Target, an AsnC family transcriptional regulator: MADAIVLITTQADKVSEAAKKIVEIPGVKDVYSVAGDVDLVAIVSADDFDDLSTIIPDGIAKVPGVAGTQTLMAFRTYSREDDLAAFDLGGD

Starting minibinder, 78 residues: SGLAAELRALVEEAAREIRENPEMYARLPGGFLENSPKLVDILARMLNASDESTEEGREALRAGIRIARVFLRILRAQ

Folding the sequences together gives this model.
């Protein structure tokens, strides 16, 4: 499972319209309207890291009214072998 | 028990993780080090602007808590 937080800026008159479209994208769990330097925060969760690359640059970033996105995520470059290695190391 | 107290604790914990491990988090893609303070600021504004005595304020605080928990999970996955 891969999690990301996406910080989103929109055109001023498009915040609600963009939020409605963003929350409908598969993998987007929540969209929050916030105050500050960005307009929306999205919580994204996917089973596969490749799905995150589709959801954010190909999905959220292309929604009409979205002016920019900034993503906070941990890239997991490991396969299932990393889970096995981690379990071996935790054998204390 | 309070939502505001929980969010404050999570924000403080996230800020501490960033401060104490800057070299590790500087390696994350997408300008993670540059964007992490922005997220901390957003969460702090949600904390300070939300009136826990109202439904709207409680909803905002719960949103901040969920965001902060995901953020900590990301920080600790390194």
């Amino acid at each position: 499972m891969a999690d990301a937080i996406v910080l989103i800026t929109t055109q001023a008159d498009k915040v609600s319209e963009a939020a409605k479209k963003i929350v409908e994208i598969p993998g987007v769990k929540d969209v929050y309207s916030v105050a500050g330097d960005v307009d929306l925060v999205a919580i994204v969760s996917a089973d596969d890291f490749d799905d995150l690359s589709t959801i954010i640059p190909d999905g959220i970033a292309k929604v009409p009214g979205v002016a920019g996105t900034q993503t906070l995520m941990a890239f997991r470059t490991y396969s299932r072998e990393d889970d096995l290695a981690a379990f071996d190391l935790g054998g204390d | 028990s309070g939502l505001a107290a929980e969010l404050r604790a999570l924000v403080e914990e996230a800020a501490r993780e960033i401060r104490e491990n800057p070299e590790m988090y500087a390696r994350l893609p997408g300008g993670f080090l540059e964007n992490s303070p922005k997220l901390v600021d957003i969460l702090a504004r949600m904390l300070n602007a939300s009136d826990e005595s109202t439904e709207e304020g409680r909803e905002a605080l719960r949103a901040g808590i969920r965001i902060a928990r995901v953020f900590l999970r990301i920080l600790r996955a390194q």

All structures and binding outcomes here come from computation, not measurement.

The site is a face of the target's strands and their adjoining loops. Target I5, V34, V41, I43 and L72 form a hydrophobic patch, accompanied by aromatic Y32 and F75, polar Q70, and acidic D3 and D30. The binder covers it with L39 and I42 from helix 3 and I67, V70, F71 and I74 from helix 4. Binder R66 and R73 form salt bridges with target D30 and D3, respectively. Each swap is made in the binder, on the best design so far.

The first design is I42L, in helix 3, where isoleucine rests against target V34 and V38. The likely effect is that binding gets weaker. No reliable bound arrangement emerges, so the leucine's contacts are unknown. The two side chains are equal in size but branch differently, which suggests that shape matters here. I42 stays.

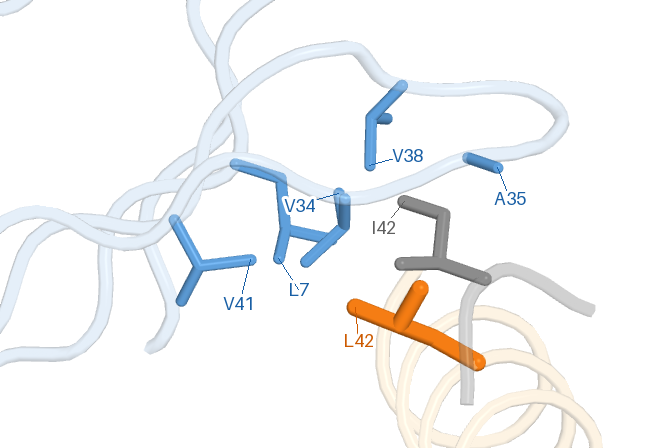
I42L near target V34, V38 and V41, with the old side chain gray, the new one orange and target residues blue. Dashes in these pictures mark polar contacts in a single prediction; the text goes by what most predictions agree on, which may be fewer bonds.

Next is L39F, also in helix 3, replacing a leucine that sits against target I5 and L72. Predicted affinity after the swap is sharply reduced. The binder cannot be placed with confidence. Phenylalanine is still hydrophobic, but its rigid ring may need more room than this spot offers. L39 is kept.

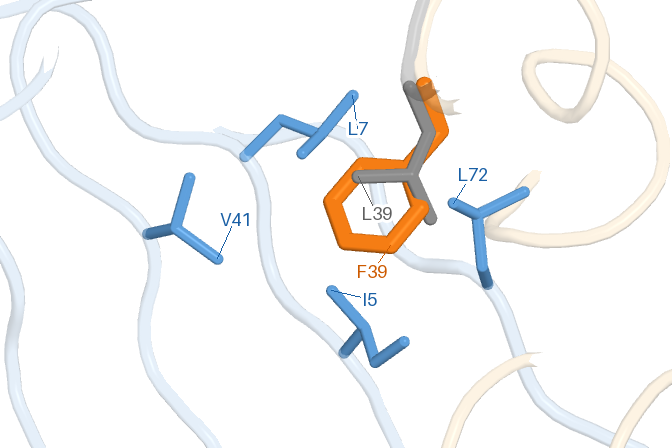
L39F laid onto the earlier design's pose, with target I5, L7 and L72.

N35S shortens a helix 3 side chain that lies against target Q70 and L72. The computed verdict is improved binding. Serine keeps the L72 contact, while binder I74 loses its contact with target A74. A smaller polar group may fit more easily beside this strand, though the contacts alone do not explain the gain. N35S is carried forward.

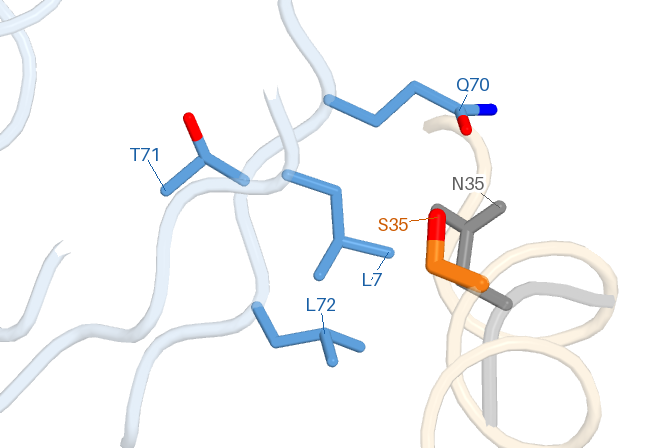
N35S beside target Q70, T71 and L72.

Q78W changes the binder's terminal residue, which hydrogen-bonds to the backbone of target M73. The calculations indicate that it is roughly neutral toward complex formation. Tryptophan lies against target F75, and binder K38 picks up a contact with target L7. The new packing perhaps just offsets the lost hydrogen bond. Q78 stays.

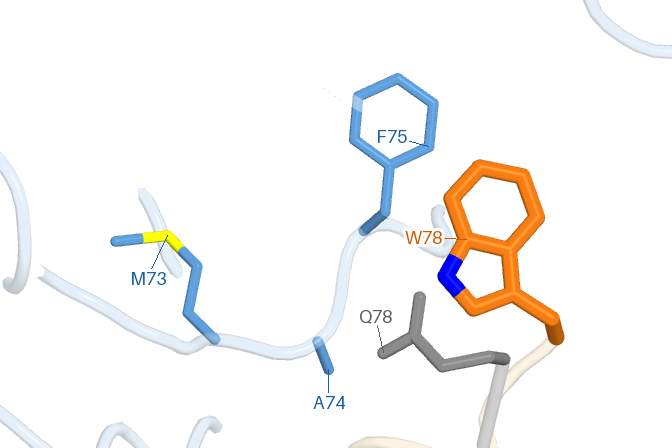
Q78W with target M73, A74 and F75.

F32I removes a helix 3 ring that leans on target L72. The likely effect is that binding gets neither much stronger nor much weaker. Isoleucine only grazes target L72 and M73, and binder K38 again gains contact with target L7. A smaller hydrophobic side chain seems tolerable here, but the swap is not adopted.

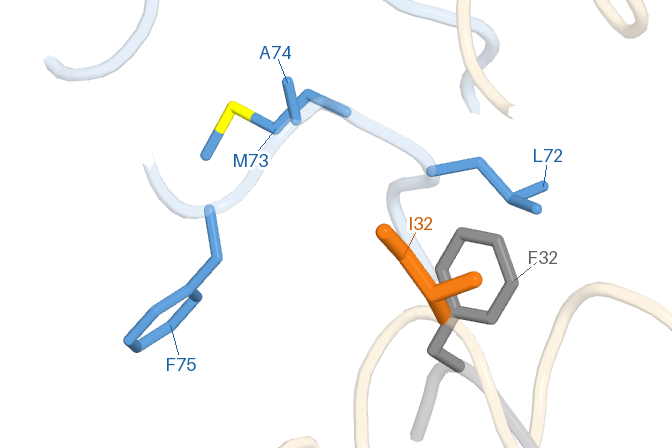
F32I near target L72, M73 and F75.

L39Y returns to the binder leucine that contacts target I5 and L72. Modelled affinity falls steeply, and no dependable complex is found. Tyrosine behaves like phenylalanine, so the bulk of the ring is a more plausible cause than the hydroxyl group. Leucine remains.

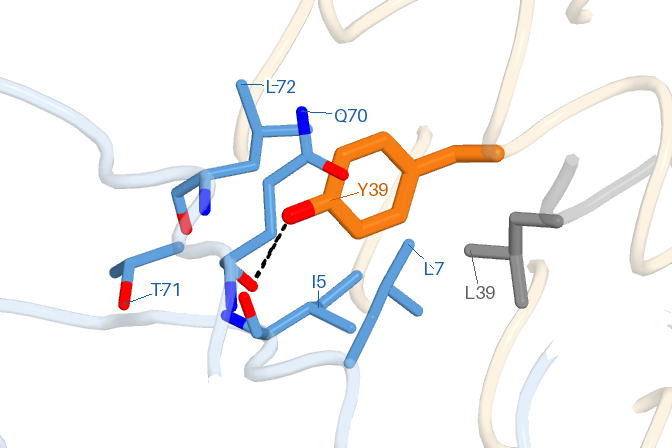
L39Y with target I5, L7, Q70 and L72.

K38W replaces a helix 3 lysine that hydrogen-bonds to target Q70. The predicted verdict is greatly reduced binding. The binder's position becomes uncertain, leaving no new contacts to read. A broad indole probably cannot follow the path by which a slender, flexible lysine reaches the glutamine. K38 is retained.

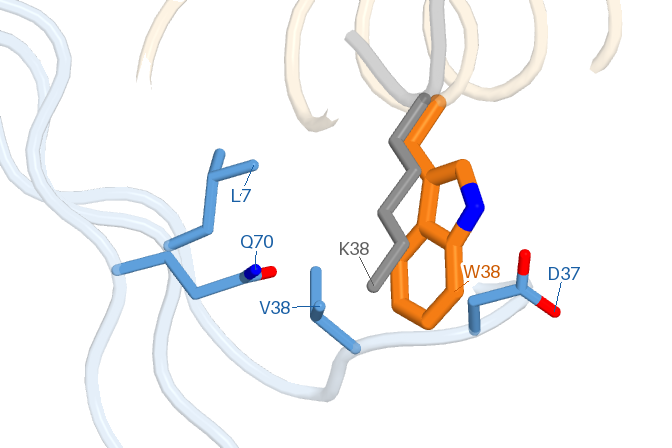
K38W laid onto the earlier design's pose, with target L7, D37, V38 and Q70.

I67P alters helix 4 where isoleucine meets target Y32 and V41. The calculations indicate that it strongly disfavors complex formation, and they settle on no trustworthy placement. Proline lacks the backbone NH that a helix uses for hydrogen bonding, so it may distort helix 4 as well as remove hydrophobic packing. The swap is dropped.

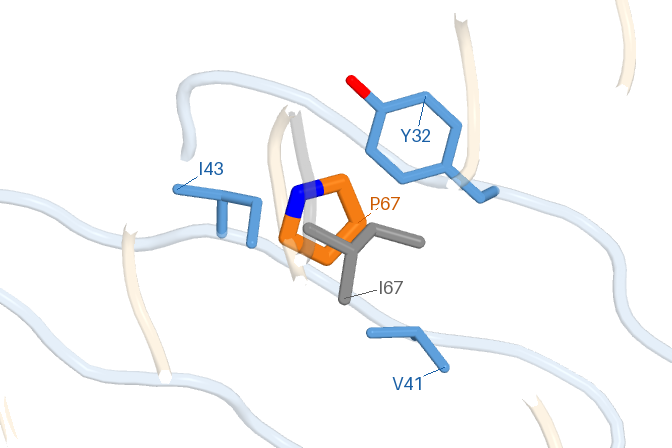
I67P laid onto the earlier design's pose, with target Y32, V41 and I43.

E17I+R66H changes two helices. E17, in helix 1, has no lasting contact with the target, and R66, in helix 4, only brushes target D30 and Y32 in the best design so far. The likely effect is that binding gets stronger. H66 hydrogen-bonds to target D30, while I17 stays off the interface. The shorter histidine may meet the aspartate at a better distance, but neither swap is tested alone, so the credit belongs to the pair. Both are carried forward with N35S.

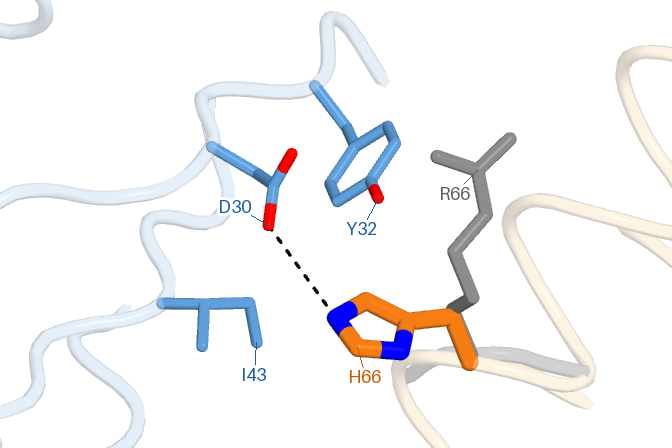
R66H beside target D30, Y32 and I43.

V70A+F71L shrinks neighbors in helix 4. Both contact target I5, and V70 also reaches target I43. Affinity is expected to be much reduced. A70 keeps target I5 but loses I43, and L71 merely skims target I5 and L72, although binder I74 regains target A74. Thinner coverage of the hydrophobic patch is the probable cause, with each swap's share unknown. Neither is kept.

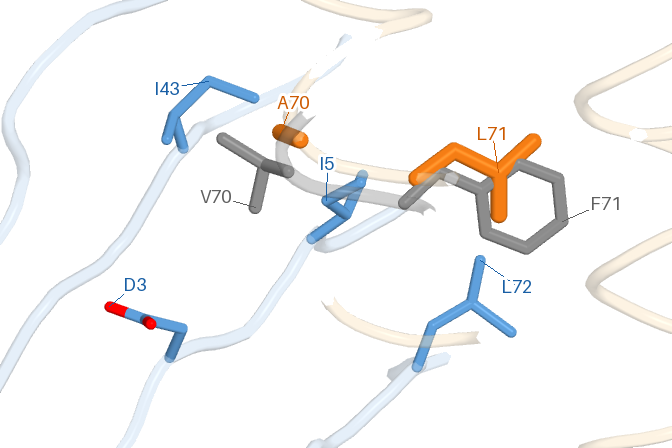
V70A+F71L with target I5, I43 and L72.

S35P replaces the helix 3 serine, which in the best design so far touches target L72 and also hydrogen-bonds to target Q70. The computed verdict is reduced binding. Proline holds on to L72 but cannot make that hydrogen bond. Binder F32 and L39 both lose their packing against target L72, while binder I74 regains target A74, hinting that the helices sit differently. S35 stays.

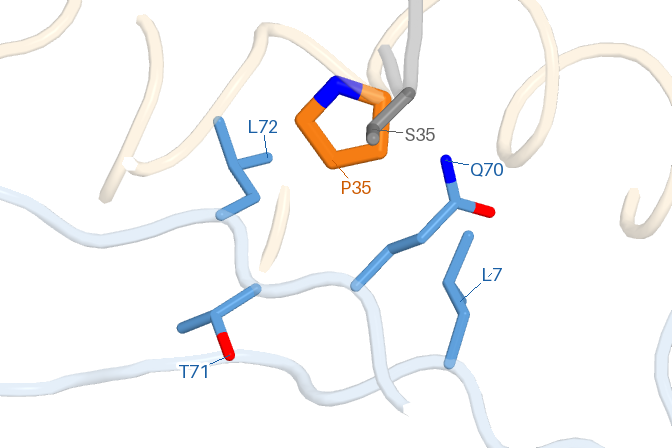
S35P near target Q70, T71 and L72.

E34N+R45Q turns two charged helix 3 residues into neutral amides. E34 has a glancing contact with target Q70, and R45 lies over target G36 in a loop. By calculation, the pair disfavors complex formation. N34 makes no persistent contact, and Q45 hydrogen-bonds to the backbone of G36. That bond may not repay the loss of arginine's long side chain and positive charge on an acidic target, though E34N could also be responsible. Both are set aside.

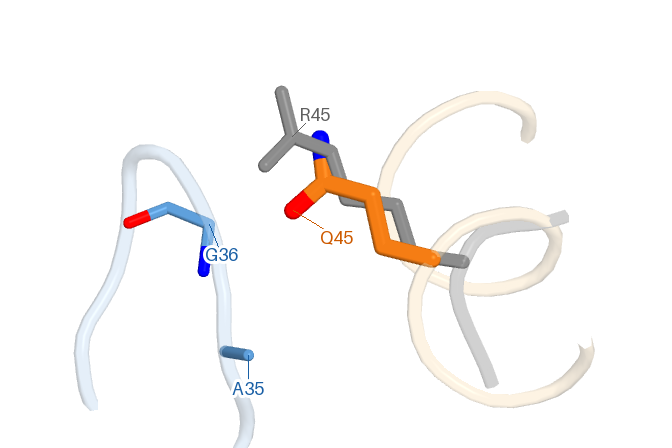
R45Q beside target A35 and G36.

S35R puts a long, charged side chain in place of the serine that contacts target Q70 and L72. Binding is likely to get weaker. Arginine lies along both residues and hydrogen-bonds to the backbone of target T71, but the bond to Q70 is gone. Taken with asparagine and proline, this suggests that the position suits a side chain that is both small and polar. Serine is retained.

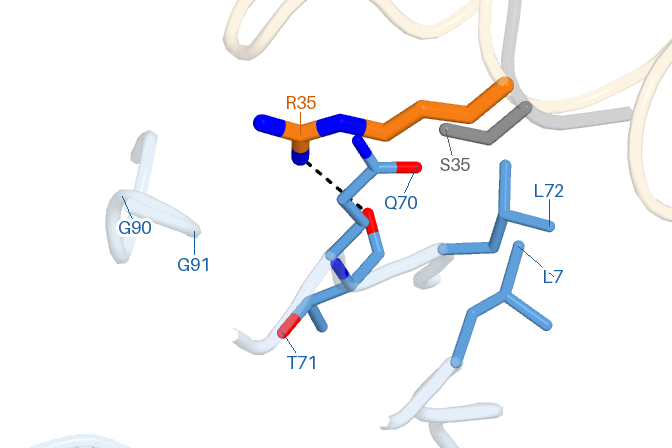
S35R with target Q70, T71 and L72.

F32D+E34L moves a negative charge along helix 3, where F32 rests on target L72 and E34 just reaches target Q70. Predicted affinity after these swaps is far lower. D32 hydrogen-bonds to Q70 in place of packing against L72, and L34 finds no stable partner on the target. Since isoleucine is tolerated at 32, losing hydrophobic character there is a plausible cause. However, both designs that replace E34 fare worse, so its loss may matter too. The pair is dropped.

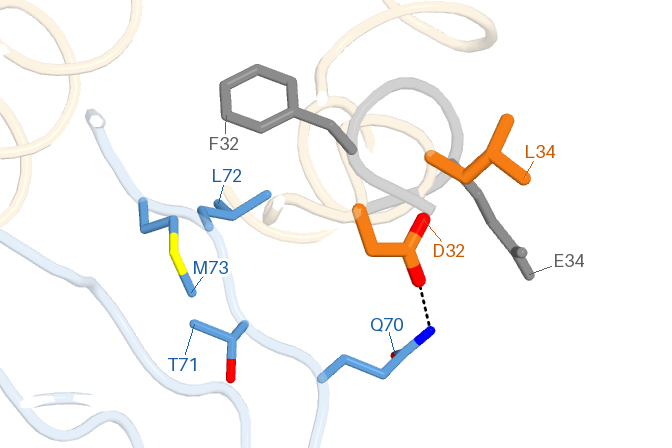
F32D+E34L near target Q70, L72 and M73.

P37K replaces a helix 3 proline that has no consistent contact with the target. The modelled verdict is improved binding. The lysine makes no steady contact either, but distant binder Q78 gains a hydrogen bond to the backbone of target F75. Local contacts do not explain the result. Removing proline may make the helix more regular, or the added positive charge may complement the acidic target. P37K is carried forward.

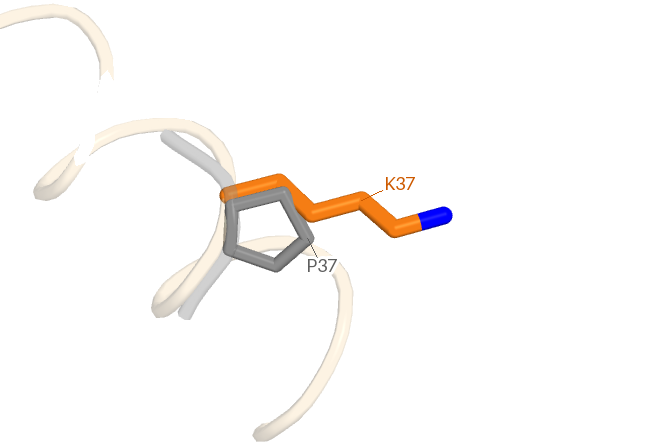
P37K, with no target residue close enough to be drawn.

I42F+R45N changes helix 3 where I42 meets target V34 and R45 covers target G36. The calculations indicate that it heavily disfavors complex formation. F42 contacts target V34 and V41, while N45 no longer engages the target. The ring may fit poorly despite its reach, in keeping with the shape sensitivity suggested by I42L, but its effect cannot be separated from the loss of arginine. Neither swap is adopted.

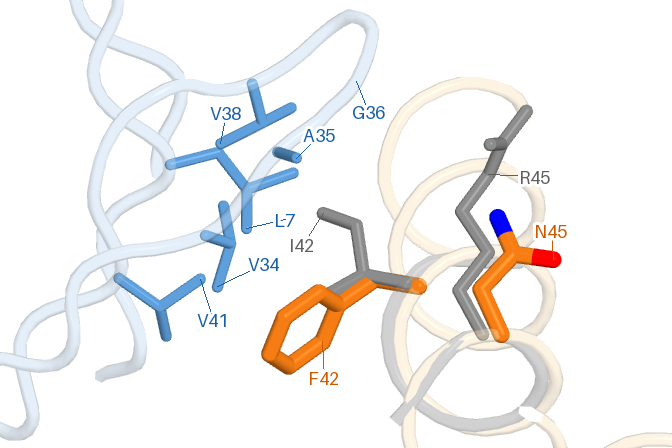
I42F+R45N with target V34, G36 and V41.

The best design overall is E17I+N35S+P37K+R66H. It is predicted to bind far better than the start, and its interface is modelled with confidence.

Final sequence: SGLAAELRALVEEAARIIRENPEMYARLPGGFLESSKKLVDILARMLNASDESTEEGREALRAGIHIARVFLRILRAQ

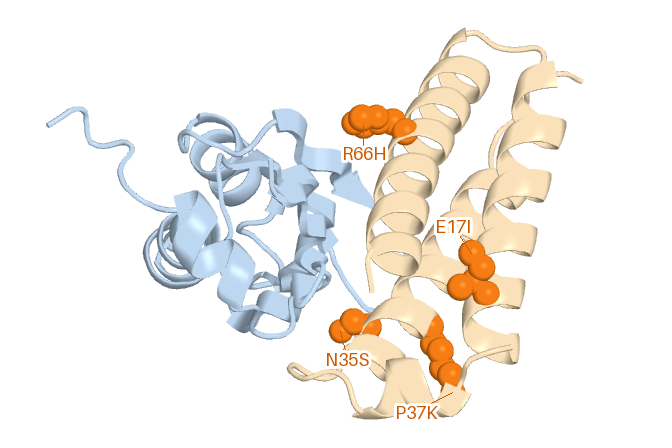
The whole final complex, with the target pale blue, the binder pale orange and side chains that differ from the start as orange spheres.

Against this target, the predictions favor a closely fitted hydrophobic core: binder L39 on target I5 and L72, binder I42 on target V34, binder I67 on target Y32 and V41, and binder V70, F71 and I74 around target I5. Binder L28, P29 and F32 cover target F75, and position 32 also accepts isoleucine.

Around that core, they favor polar side chains of suitable reach. The binder's small S35 and flexible K38 hydrogen-bond to target Q70, its H66 and R73 pair with target D30 and D3, and its Q78 bonds to the backbone of target M73 and F75. The benefit of H66 is seen only together with I17. Lysine is preferred to proline at binder position 37, even without a direct contact.

The predictions argue against aromatic rings at binder position 39, tryptophan at 38, leucine at 42, proline at 35 or 67, and arginine at 35. On the less direct evidence of paired swaps, they also discourage shrinking binder 70 and 71 together, placing an acid at 32 or a ring at 42, and giving up E34 or R45.